The target was a leucine-rich repeat domain-containing protein from Collinsella sp. An271.

Target sequence: MHPASSITSLDLSGCPALVSLDCSGNLIESLDLSGLPALERLDCWDNLIESLDVSACPSLWQLYCQGNRIADLTALREWLAQDGRLGAVEPQLAGEGEIEI

Starting antibody Fv, numbered sequentially along each chain: VH: EVQLQESGPSLVKPSQTLSLTCSVTGDSITPGTWSWIRKFPGNKLEYMGYISKGGLIYYHPSLKSRISITRDTSKNQYYLQLNSVTTEDTATYYCARDVGRYWGQGTSVTVSS VL: DIVLTQSPATLSVTPGDSVSLSCRASQSVLDILHWYQQKSHESPRLLIKYASTRLSGIPSRFSGSGSGTDFTLSINSVETEDFGMYFCQQMLFEPWTFGGGTKLEIK

Backbone model:
């Protein structure tokens, strides 16, 4: 559970020493992770992210990105399957919304 | 292949500090956790905490006031300190790595007067 | 804290039988549920990660299924080397917790 928020983007360019980031429960549509060589844990679950590239984060071992809109999970599933990795990449929101009555 | 071995005292008196060492051999190239887990009499397992390569630390909330996990990368060792022990800390202590991929043999610790 | 309830506490079988071990979580842990085997006088060995992914070197007679709150470890045609304790572990919510274990023993 996160505080209610209206954050739609984060500028991480000044944070090369960042080890842990929790931006979950926001309205973020994309997240630029370049320049975060020390990042070990990312919580970005429950946002509006459509693609997520963690290849720039060599130290990352915990990733929680469920509850976004990532359509192609192939690379994230392969990343998660490696030894020493932990996290959740599913479920994701459907690309086409359903109307609930 | 990564191998882990715990060492330290098998008997500790109440109110003292339990200090254990995990010695690591073999090559582990993955990022991940350097963790301590204990098994109480009756087969109850408890994840005590971890330290990561980059210094990220997690401790079980019930232990947070008494536990310290540290490491010495030059010796390829990491350590558990548990302060103010009671008989309820009697358990087999394991070090583990890579999110449970590798476990030490375990060391039995009794807390008794 | 997430409570993992394993059942049965003890399961007595003859080698060659097929068995299922249950792990029930007090709330959904998605598929972040791992299975360990611990034989007498040995350390735990990770068998299955993420409910259904068997680790390299684990015999194919072991399989895992389930998601959310209800999980099953199945052993098809139990062998004498399989007797011991089996634990489930969730790693979605801290503190990360284990179930109480199921003892698999020879009938």
């Amino acid at each position: 559970m996160h505080p209610a928020s209206s954050i739609t983007s984060l500028d991480l360019s000044g944070c090369p020493a960042l080890v842990s980031l929790d931006c979950s429960g926001n309205l973020i549509e994309s997240l630029d992770l370049s320049g975060l060589p020390a990042l070990e844990r990312l919580d970005c679950w429950d946002n509006l992210i459509e693609s997520l590239d963690v290849s720039a984060c060599p130290s990352l071992w915990q990733l929680y990105c469920q509850g976004n809109r990532i359509a192609d999970l192939t690379a994230l599933r392969e990343w998660l399957a490696q030894d020493g990795r932990l996290g959740a990449v599913e479920p994701q929101l459907a690309g086409e919304g359903e109307i609930e009555i | 292949e990564v191998q882990l071995q715990e060492s330290g005292p098998s008997l500790v008196k109440p109110s003292q500090t339990l200090s254990l060492t995990c010695s690591v051999t073999g090559d582990s190239i993955t990022p991940g956790t350097w963790s301590w887990i204990r098994k109480f009499p009756g087969n109850k397992l408890e994840y005590m905490g971890y330290i990561s390569k980059g210094g990220l630390i997690y401790y079980h909330p019930s232990l947070k006031s008494r536990i310290s996990i540290t490491r010495d990368t030059s010796k390829n060792q990491y350590y558990l300190q548990l302060n103010s022990v009671t008989t309820e800390d009697t358990a087999t202590y394991y070090c583990a790595r890579d999110v449970g991929r590798y476990w030490g043999q375990g060391t039995s610790v009794t807390v008794s007067s | 804290d997430i409570v993992l309830t394993q059942s049965p506490a003890t399961l007595s079988v003859t080698p060659g039988d097929s068995v299922s071990l249950s792990c029930r979580a007090s709330q959904s842990v998605l598929d972040i549920l791992h299975w360990y085997q611990q034989k007498s006088h040995e350390s735990p060995r990770l068998l299955i990660k993420y409910a259904s992914t068997r680790l390299s070197g684990i015999p194919s007679r072991f399989s895992g299924s389930g998601s959310g709150t209800d999980f099953t470890l199945s052993i098809n045609s139990v062998e004498t080397e399989d007797f011991g304790m089996y634990f489930c572990q969730q790693m979605l919510f801290e503190p990360w917790t284990f179930g109480g274990g199921t003892k698999l023993e020879i009938k």

All structures and binding outcomes described here were predicted by a model, not measured.

## Candidate 1: VH S52L

VH Ser52, in CDR-H2, hydrogen-bonded to target Glu40 and rested against target Trp61. Replacing it with leucine brought a large predicted loss, with no reliable binding pose. Leucine has no hydroxyl to offer the carboxylate, and its bulk may have crowded the site.

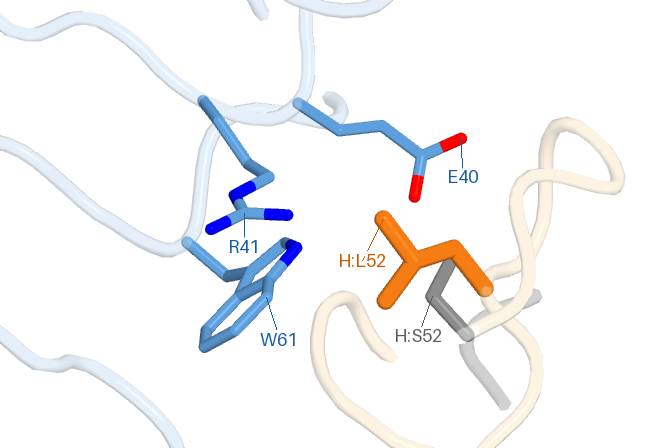
VH S52L is shown with the old side chain in gray, the new one in orange, and target Glu40, Arg41 and Trp61 in blue. Each close-up shows one of several predicted models, with close polar atoms joined by dashes; the description keeps to bonds found in a majority of the models.

## Candidate 2: VH T33S

VH Thr33, in CDR-H1, lay against target Trp61. Serine was predicted to be tolerated, leaving the template unchanged. It kept the contact, suggesting that threonine's methyl group contributed little.

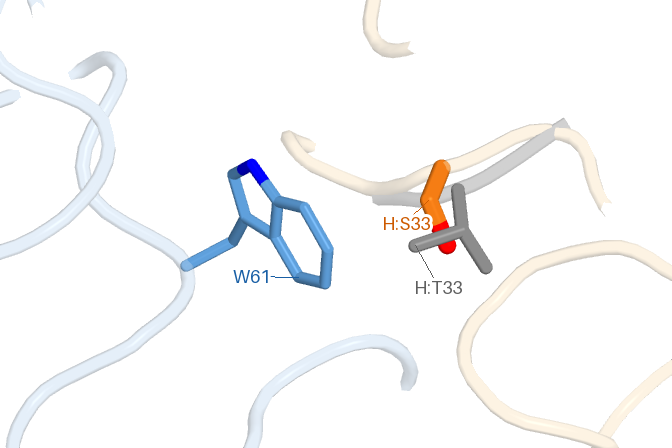
VH T33S is shown beside target Trp61.

## Candidate 3: VH K53L+G55D and VL L30M+L92I

VH Lys53 and Gly55 grazed target Glu40, while VL Leu30 touched target Gln66 and VL Leu92 met target Tyr64. The set came out level in the prediction and was not kept. Leu53 and Met30 preserved their contacts, Asp55 had no stable partner, and Ile92 only brushed Tyr64. Some packing elsewhere also disappeared, so opposing effects may have cancelled.

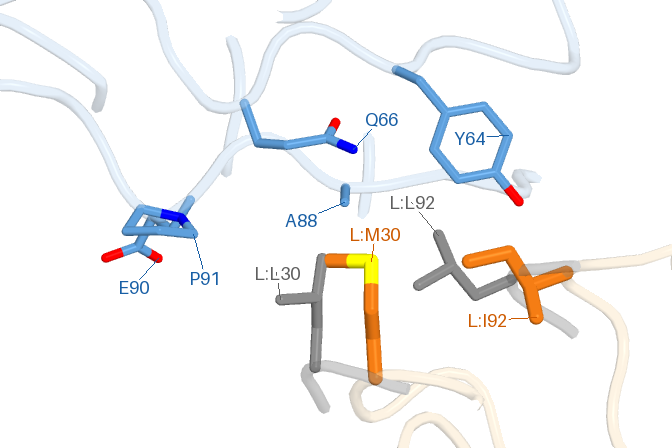
VL L30M+L92I is shown with target Tyr64, Gln66 and Ala88.

## Candidate 4: VL L92F

VL Leu92, in CDR-L3, sat against Tyr64 on a target strand. Phenylalanine gave a predicted gain, and this candidate became the template. Phe92 kept the contact and VL Ile32 joined it on Tyr64, although VL contacts with target Gln66 and Ala88 were lost. An aromatic ring probably offered the tyrosine a broader packing surface.

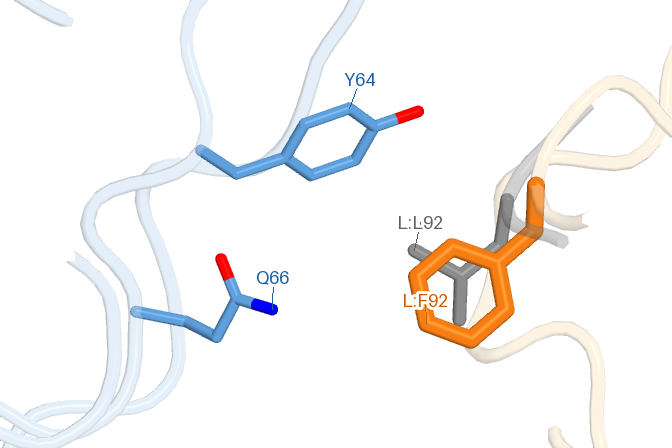
VL L92F is shown with target Tyr64 and Gln66.

## Candidate 5: VL Y50W

VL Tyr50, in CDR-L2, touched Leu80 on a target helix and hydrogen-bonded to the backbone of target Arg85 and Gly87. Tryptophan was predicted to impair binding and was dropped. It packed against target Leu80 and Leu86 but made neither hydrogen bond. Extra nonpolar contact apparently could not make up for a well-placed hydroxyl.

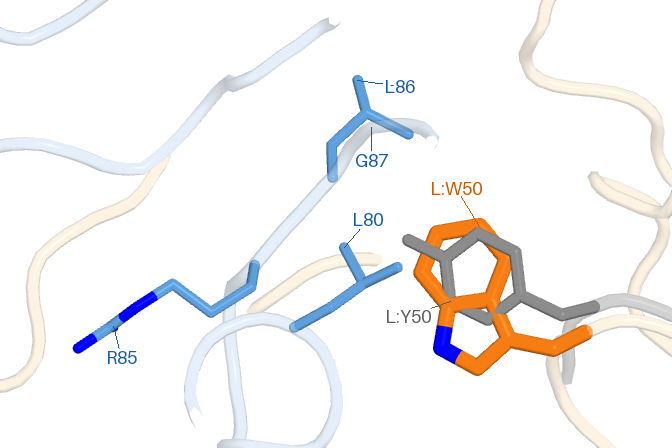
VL Y50W is shown with target Leu80, Arg85, Leu86 and Gly87.

## Candidate 6: VH D98G

VH Asp98, in CDR-H3, lay against target Gly84, near the like charge of target Asp83. Glycine came out far behind in the prediction, and no dependable pose emerged. Removing a repulsion would normally help, so glycine's flexibility may instead have unsettled the loop.

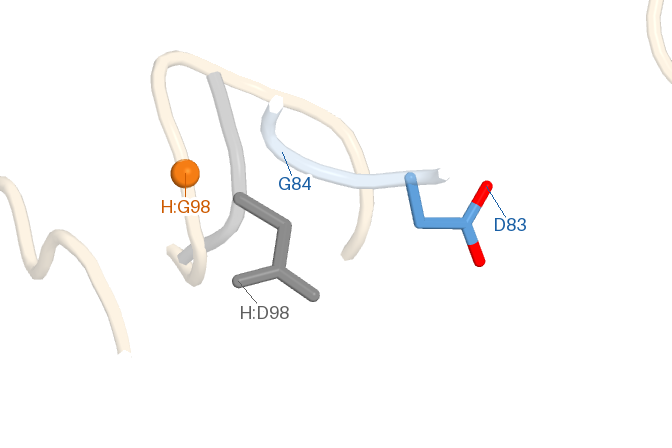
VH D98G, overlaid on the template's pose, is shown with target Asp83 and Gly84.

## Candidate 7: VH L56I

VH Leu56, in CDR-H2, touched target Val19, Glu40 and Arg41. Isoleucine made no clear predicted difference and was not adopted here. It reached the same residues, so either branched hydrophobic side chain seemed to suit this patch.

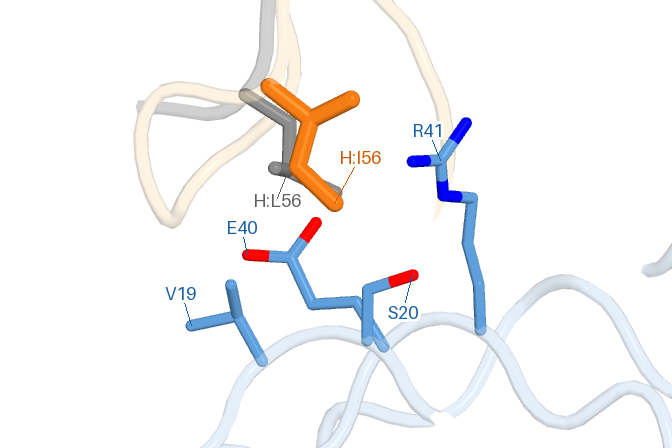
VH L56I is shown with target Val19, Ser20, Glu40 and Arg41.

## Candidate 8: VH Y50G+G55M and VL I32R+Y50F

VH Tyr50 packed against target Trp61, and VH Gly55 skimmed target Glu40. VL Ile32 met target Tyr64, while VL Tyr50 held target Leu80 and the Arg85 and Gly87 backbone. Together the replacements were predicted to be severely damaging, leaving no trustworthy pose. Losing the VH ring and the VL hydroxyl were plausible causes, but neither was tested alone.

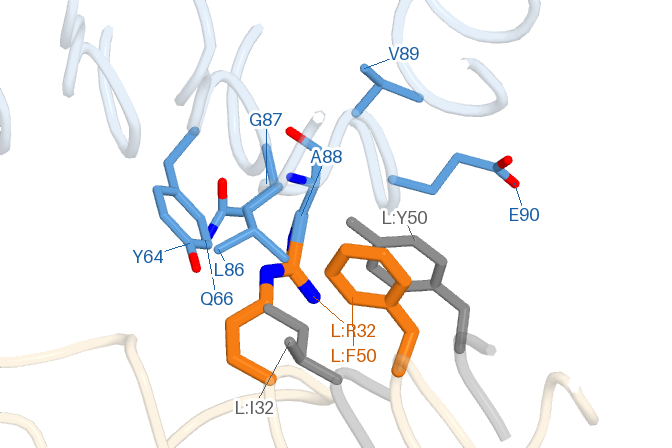
VL I32R+Y50F is shown with target Tyr64, Leu86, Gly87 and Ala88.

## Candidate 9: VH G32R

VH Gly32, in CDR-H1, made only glancing contact with target Trp61 and Gly84. Arginine was neutral in the prediction, and the template stood. It packed against Trp61 but brought a positive charge near target Arg85, which may have offset the added contact.

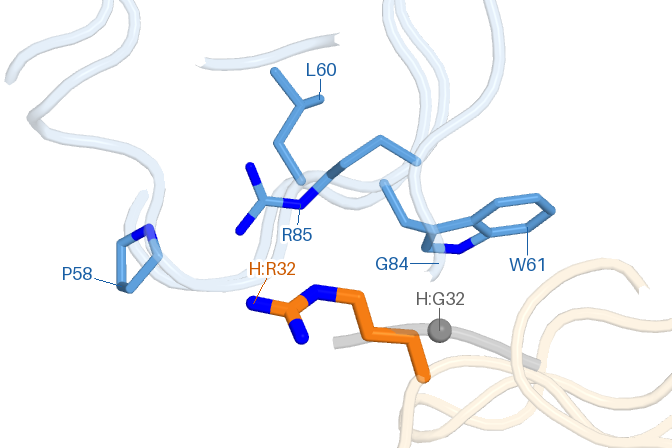
VH G32R is shown with target Trp61, Gly84 and Arg85.

## Candidate 10: VL M91L

VL Met91, in CDR-L3, formed a backbone hydrogen bond with target Tyr64. Leucine was predicted to improve binding and entered the template. Leu91 packed against target Leu86, while VH Val99 and VL Trp96 gained contact with target Trp61. The less flexible side chain may have helped organize this hydrophobic cluster.

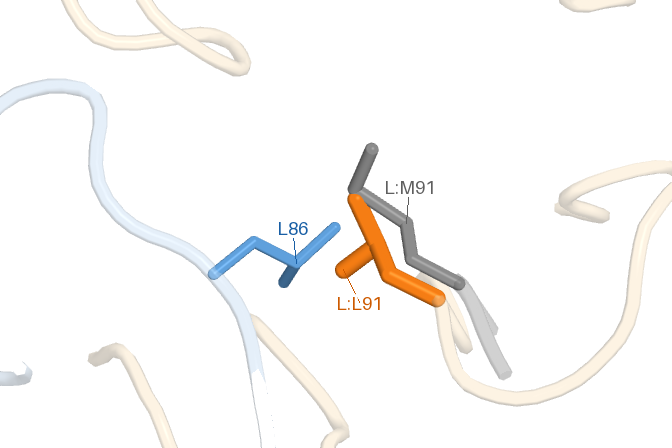
VL M91L is shown beside target Leu86.

## Candidate 11: VH T33A and VL I32T+L91M+F92L

VH Thr33 touched target Trp61, and VL Ile32 brushed target Tyr64 and Leu86 through Ala88. VL Leu91 and Phe92 met target Leu86 and Tyr64, respectively. The combination produced a predicted loss and was discarded. Ala33, Met91 and Leu92 kept their partners, and Thr32 hydrogen-bonded to the target Gly87 backbone, but VL Trp96 left Trp61. Reversing both earlier gains probably accounted for much of the decline.

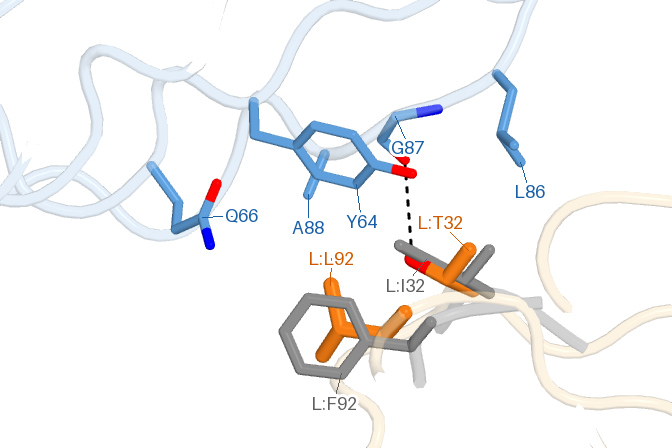
VL I32T+F92L is shown with target Tyr64, Leu86 and Gly87.

## Candidate 12: VH P31E+Y50L and VL I32F+Y50D

VH Pro31 and Tyr50 both rested on target Trp61. VL Ile32 lightly touched target Tyr64 and Leu86 through Ala88, while VL Tyr50 engaged both target Leu80 and Leu86 and the Arg85 and Gly87 backbone. This candidate fell far behind in the prediction, with no credible pose. As in candidate 8, both tyrosines were gone, though the cause could not be isolated.

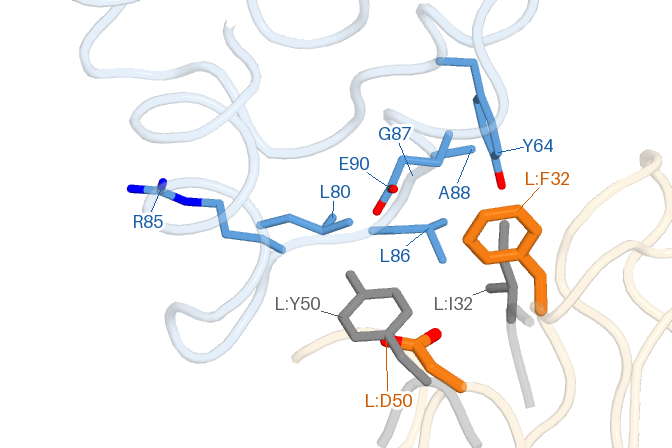
VL I32F+Y50D is shown with target Tyr64, Leu80, Arg85, Leu86 and Gly87.

## Candidate 13: VH T33P+L56I+D98A and VL I32V

VH Thr33 contacted target Trp61, VH Leu56 target Val19 and Glu40, and VH Asp98 target Gly84. VL Ile32 remained at the fringe of target Tyr64 and Leu86 through Ala88. The set was predicted to be advantageous and became the template.

Pro33 stayed on Trp61, Ile56 added target Arg41, and Ala98 and Val32 made only light contact. VH Tyr50 gained a hydrogen bond to Arg41, and VH Pro31 packed against target Gly84 and Arg85. Proline may have stiffened CDR-H1, and alanine may have removed a charge near target Asp83 without glycine's flexibility. No single replacement could be credited.

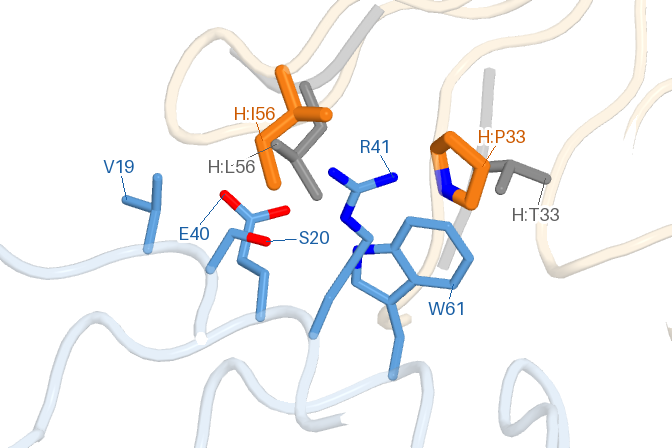
VH T33P+L56I is shown with target Val19, Glu40, Arg41 and Trp61.

## Candidate 14: VH P31A+G55A+Y102M and VL Y50Q

VH Pro31 lay against target Gly84 and Arg85, while VH Gly55 and Tyr102 grazed target Glu40 and Asp83, respectively. VL Tyr50 still held target Leu80 and the Arg85 and Gly87 backbone. Predicted binding declined, so the template stayed. None of the new VH residues made lasting contact. Gln50 retained Leu80 and Gly87 but missed Arg85, and VH contacts with target Arg41 vanished. Any of these losses could have contributed.

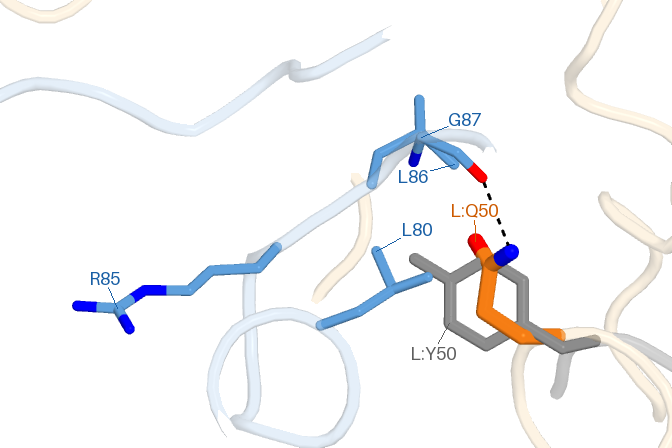
VL Y50Q is shown with target Leu80, Arg85, Leu86 and Gly87.

## Candidate 15: VH G55Y

VH Gly55, in CDR-H2, had only marginal contact with target Glu40. Tyrosine came out behind in the prediction and was not retained. It too merely skimmed Glu40. Elsewhere, VH Arg97 gained a salt bridge to target Asp83, but VH Tyr50 lost target Arg41 and VH Pro31 lost its packing. Since aspartate had been tolerated within candidate 3, the bulky ring may have shifted the fit indirectly.

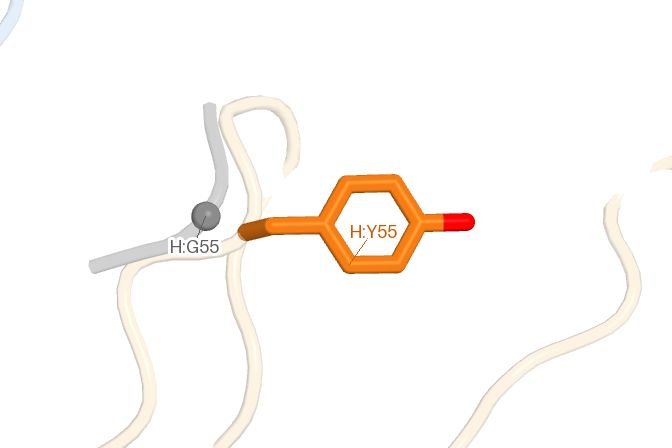
VH G55Y is shown with no target residue close enough to draw.

## Candidate 16: VH G32S

VH Gly32 again sat at the edge of target Trp61 and Gly84. Serine was predicted to be tolerated but was not carried forward. It packed against Gly84 as VH Pro31 traded that residue for target Ser59, apparently an even exchange.

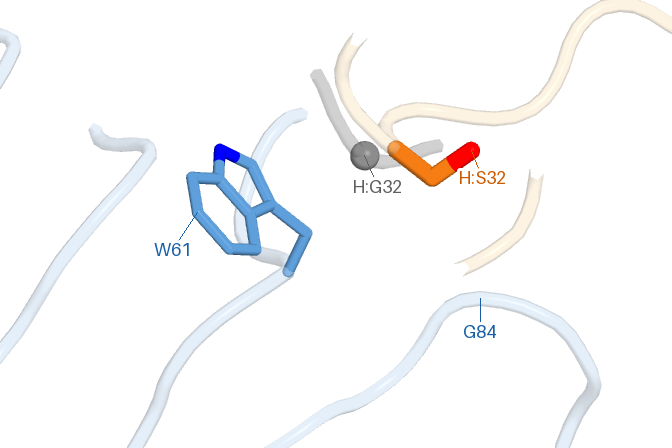
VH G32S is shown with target Trp61 and Gly84.

## Candidate 17: VH P33Y and VL V32H+K49L+L91K

VH Pro33 touched target Trp61, and VL Val32 brushed target Tyr64 and Leu86 through Ala88. VL framework Lys49 hydrogen-bonded to the target Ala81 backbone, while VL Leu91 engaged target Tyr64 and Leu86. The result was a large predicted loss. Tyr33 and Lys91 kept their partners, and His32 added packing and a hydrogen bond to the target Gly87 backbone. However, Leu49 lost its hold, VH Val99 left Leu86, and VL Trp96 left Trp61. The missing Ala81 bond and a charge in the hydrophobic cluster were likely, though unseparated, causes.

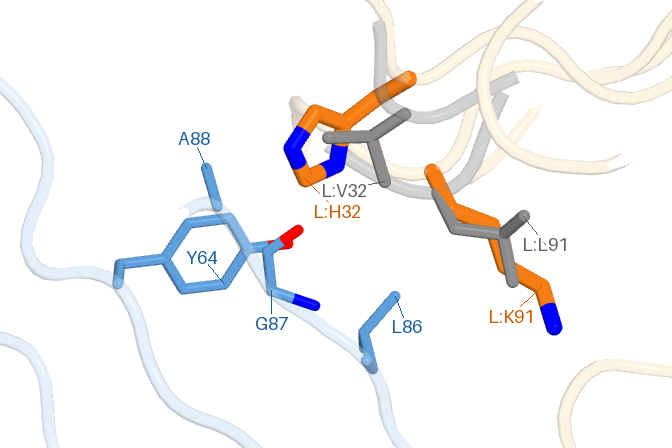
VL V32H+L91K is shown with target Tyr64, Leu86, Gly87 and Ala88.

## The resulting design

Candidate 13 was the best overall, with a confidently modelled interface and a large predicted gain over the start. It carried VH T33P+L56I+D98A and VL I32V+M91L+L92F.

Final sequence: VH: EVQLQESGPSLVKPSQTLSLTCSVTGDSITPGPWSWIRKFPGNKLEYMGYISKGGIIYYHPSLKSRISITRDTSKNQYYLQLNSVTTEDTATYYCARAVGRYWGQGTSVTVSS VL: DIVLTQSPATLSVTPGDSVSLSCRASQSVLDVLHWYQQKSHESPRLLIKYASTRLSGIPSRFSGSGSGTDFTLSINSVETEDFGMYFCQQLFFEPWTFGGGTKLEIK

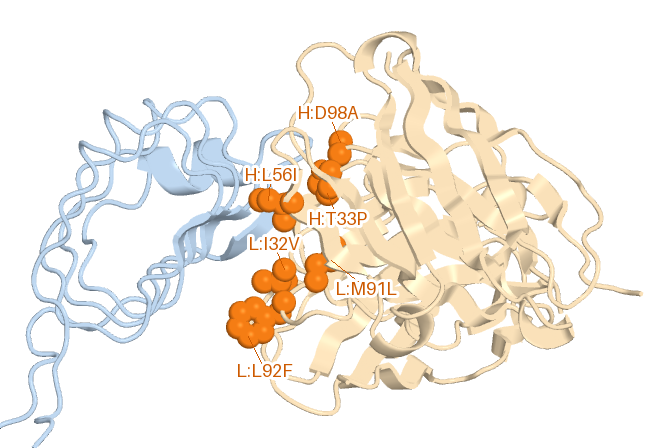
The final complex is shown with the target in pale blue, the binder in pale orange, and side chains that differ from the start as orange spheres.

## What the predictions favored

The predictions favored hydrophobic packing around target Trp61, Leu86 and Tyr64. VH Pro33 and Tyr50 and VL Trp96 covered Trp61, while VH Val99 and VL Leu91 and Trp96 met Leu86. Leucine was preferred to methionine at VL 91, and phenylalanine to leucine at VL 92, facing Tyr64. Either leucine or isoleucine at VH 56 suited target Val19.

Polar contacts completed the modelled interface. Small VH Ser52 and the VH Gly54 backbone bonded to target Glu40, VH Tyr50 to target Arg41, and VH Arg101 to target Asp83. VL Lys49 and Tyr50 bonded to the target backbone at Ala81, Arg85 and Gly87.

The predictions argued against leucine at VH 52, tyrosine at VH 55, glycine at VH 98 and tryptophan at VL 50. Less certainly, because the evidence came from combinations, they discouraged removing VH Tyr50 or VL Lys49, or placing a charge at VL 91. Added contacts were not enough for a predicted gain when established packing or hydrogen bonds were given up in a poor exchange.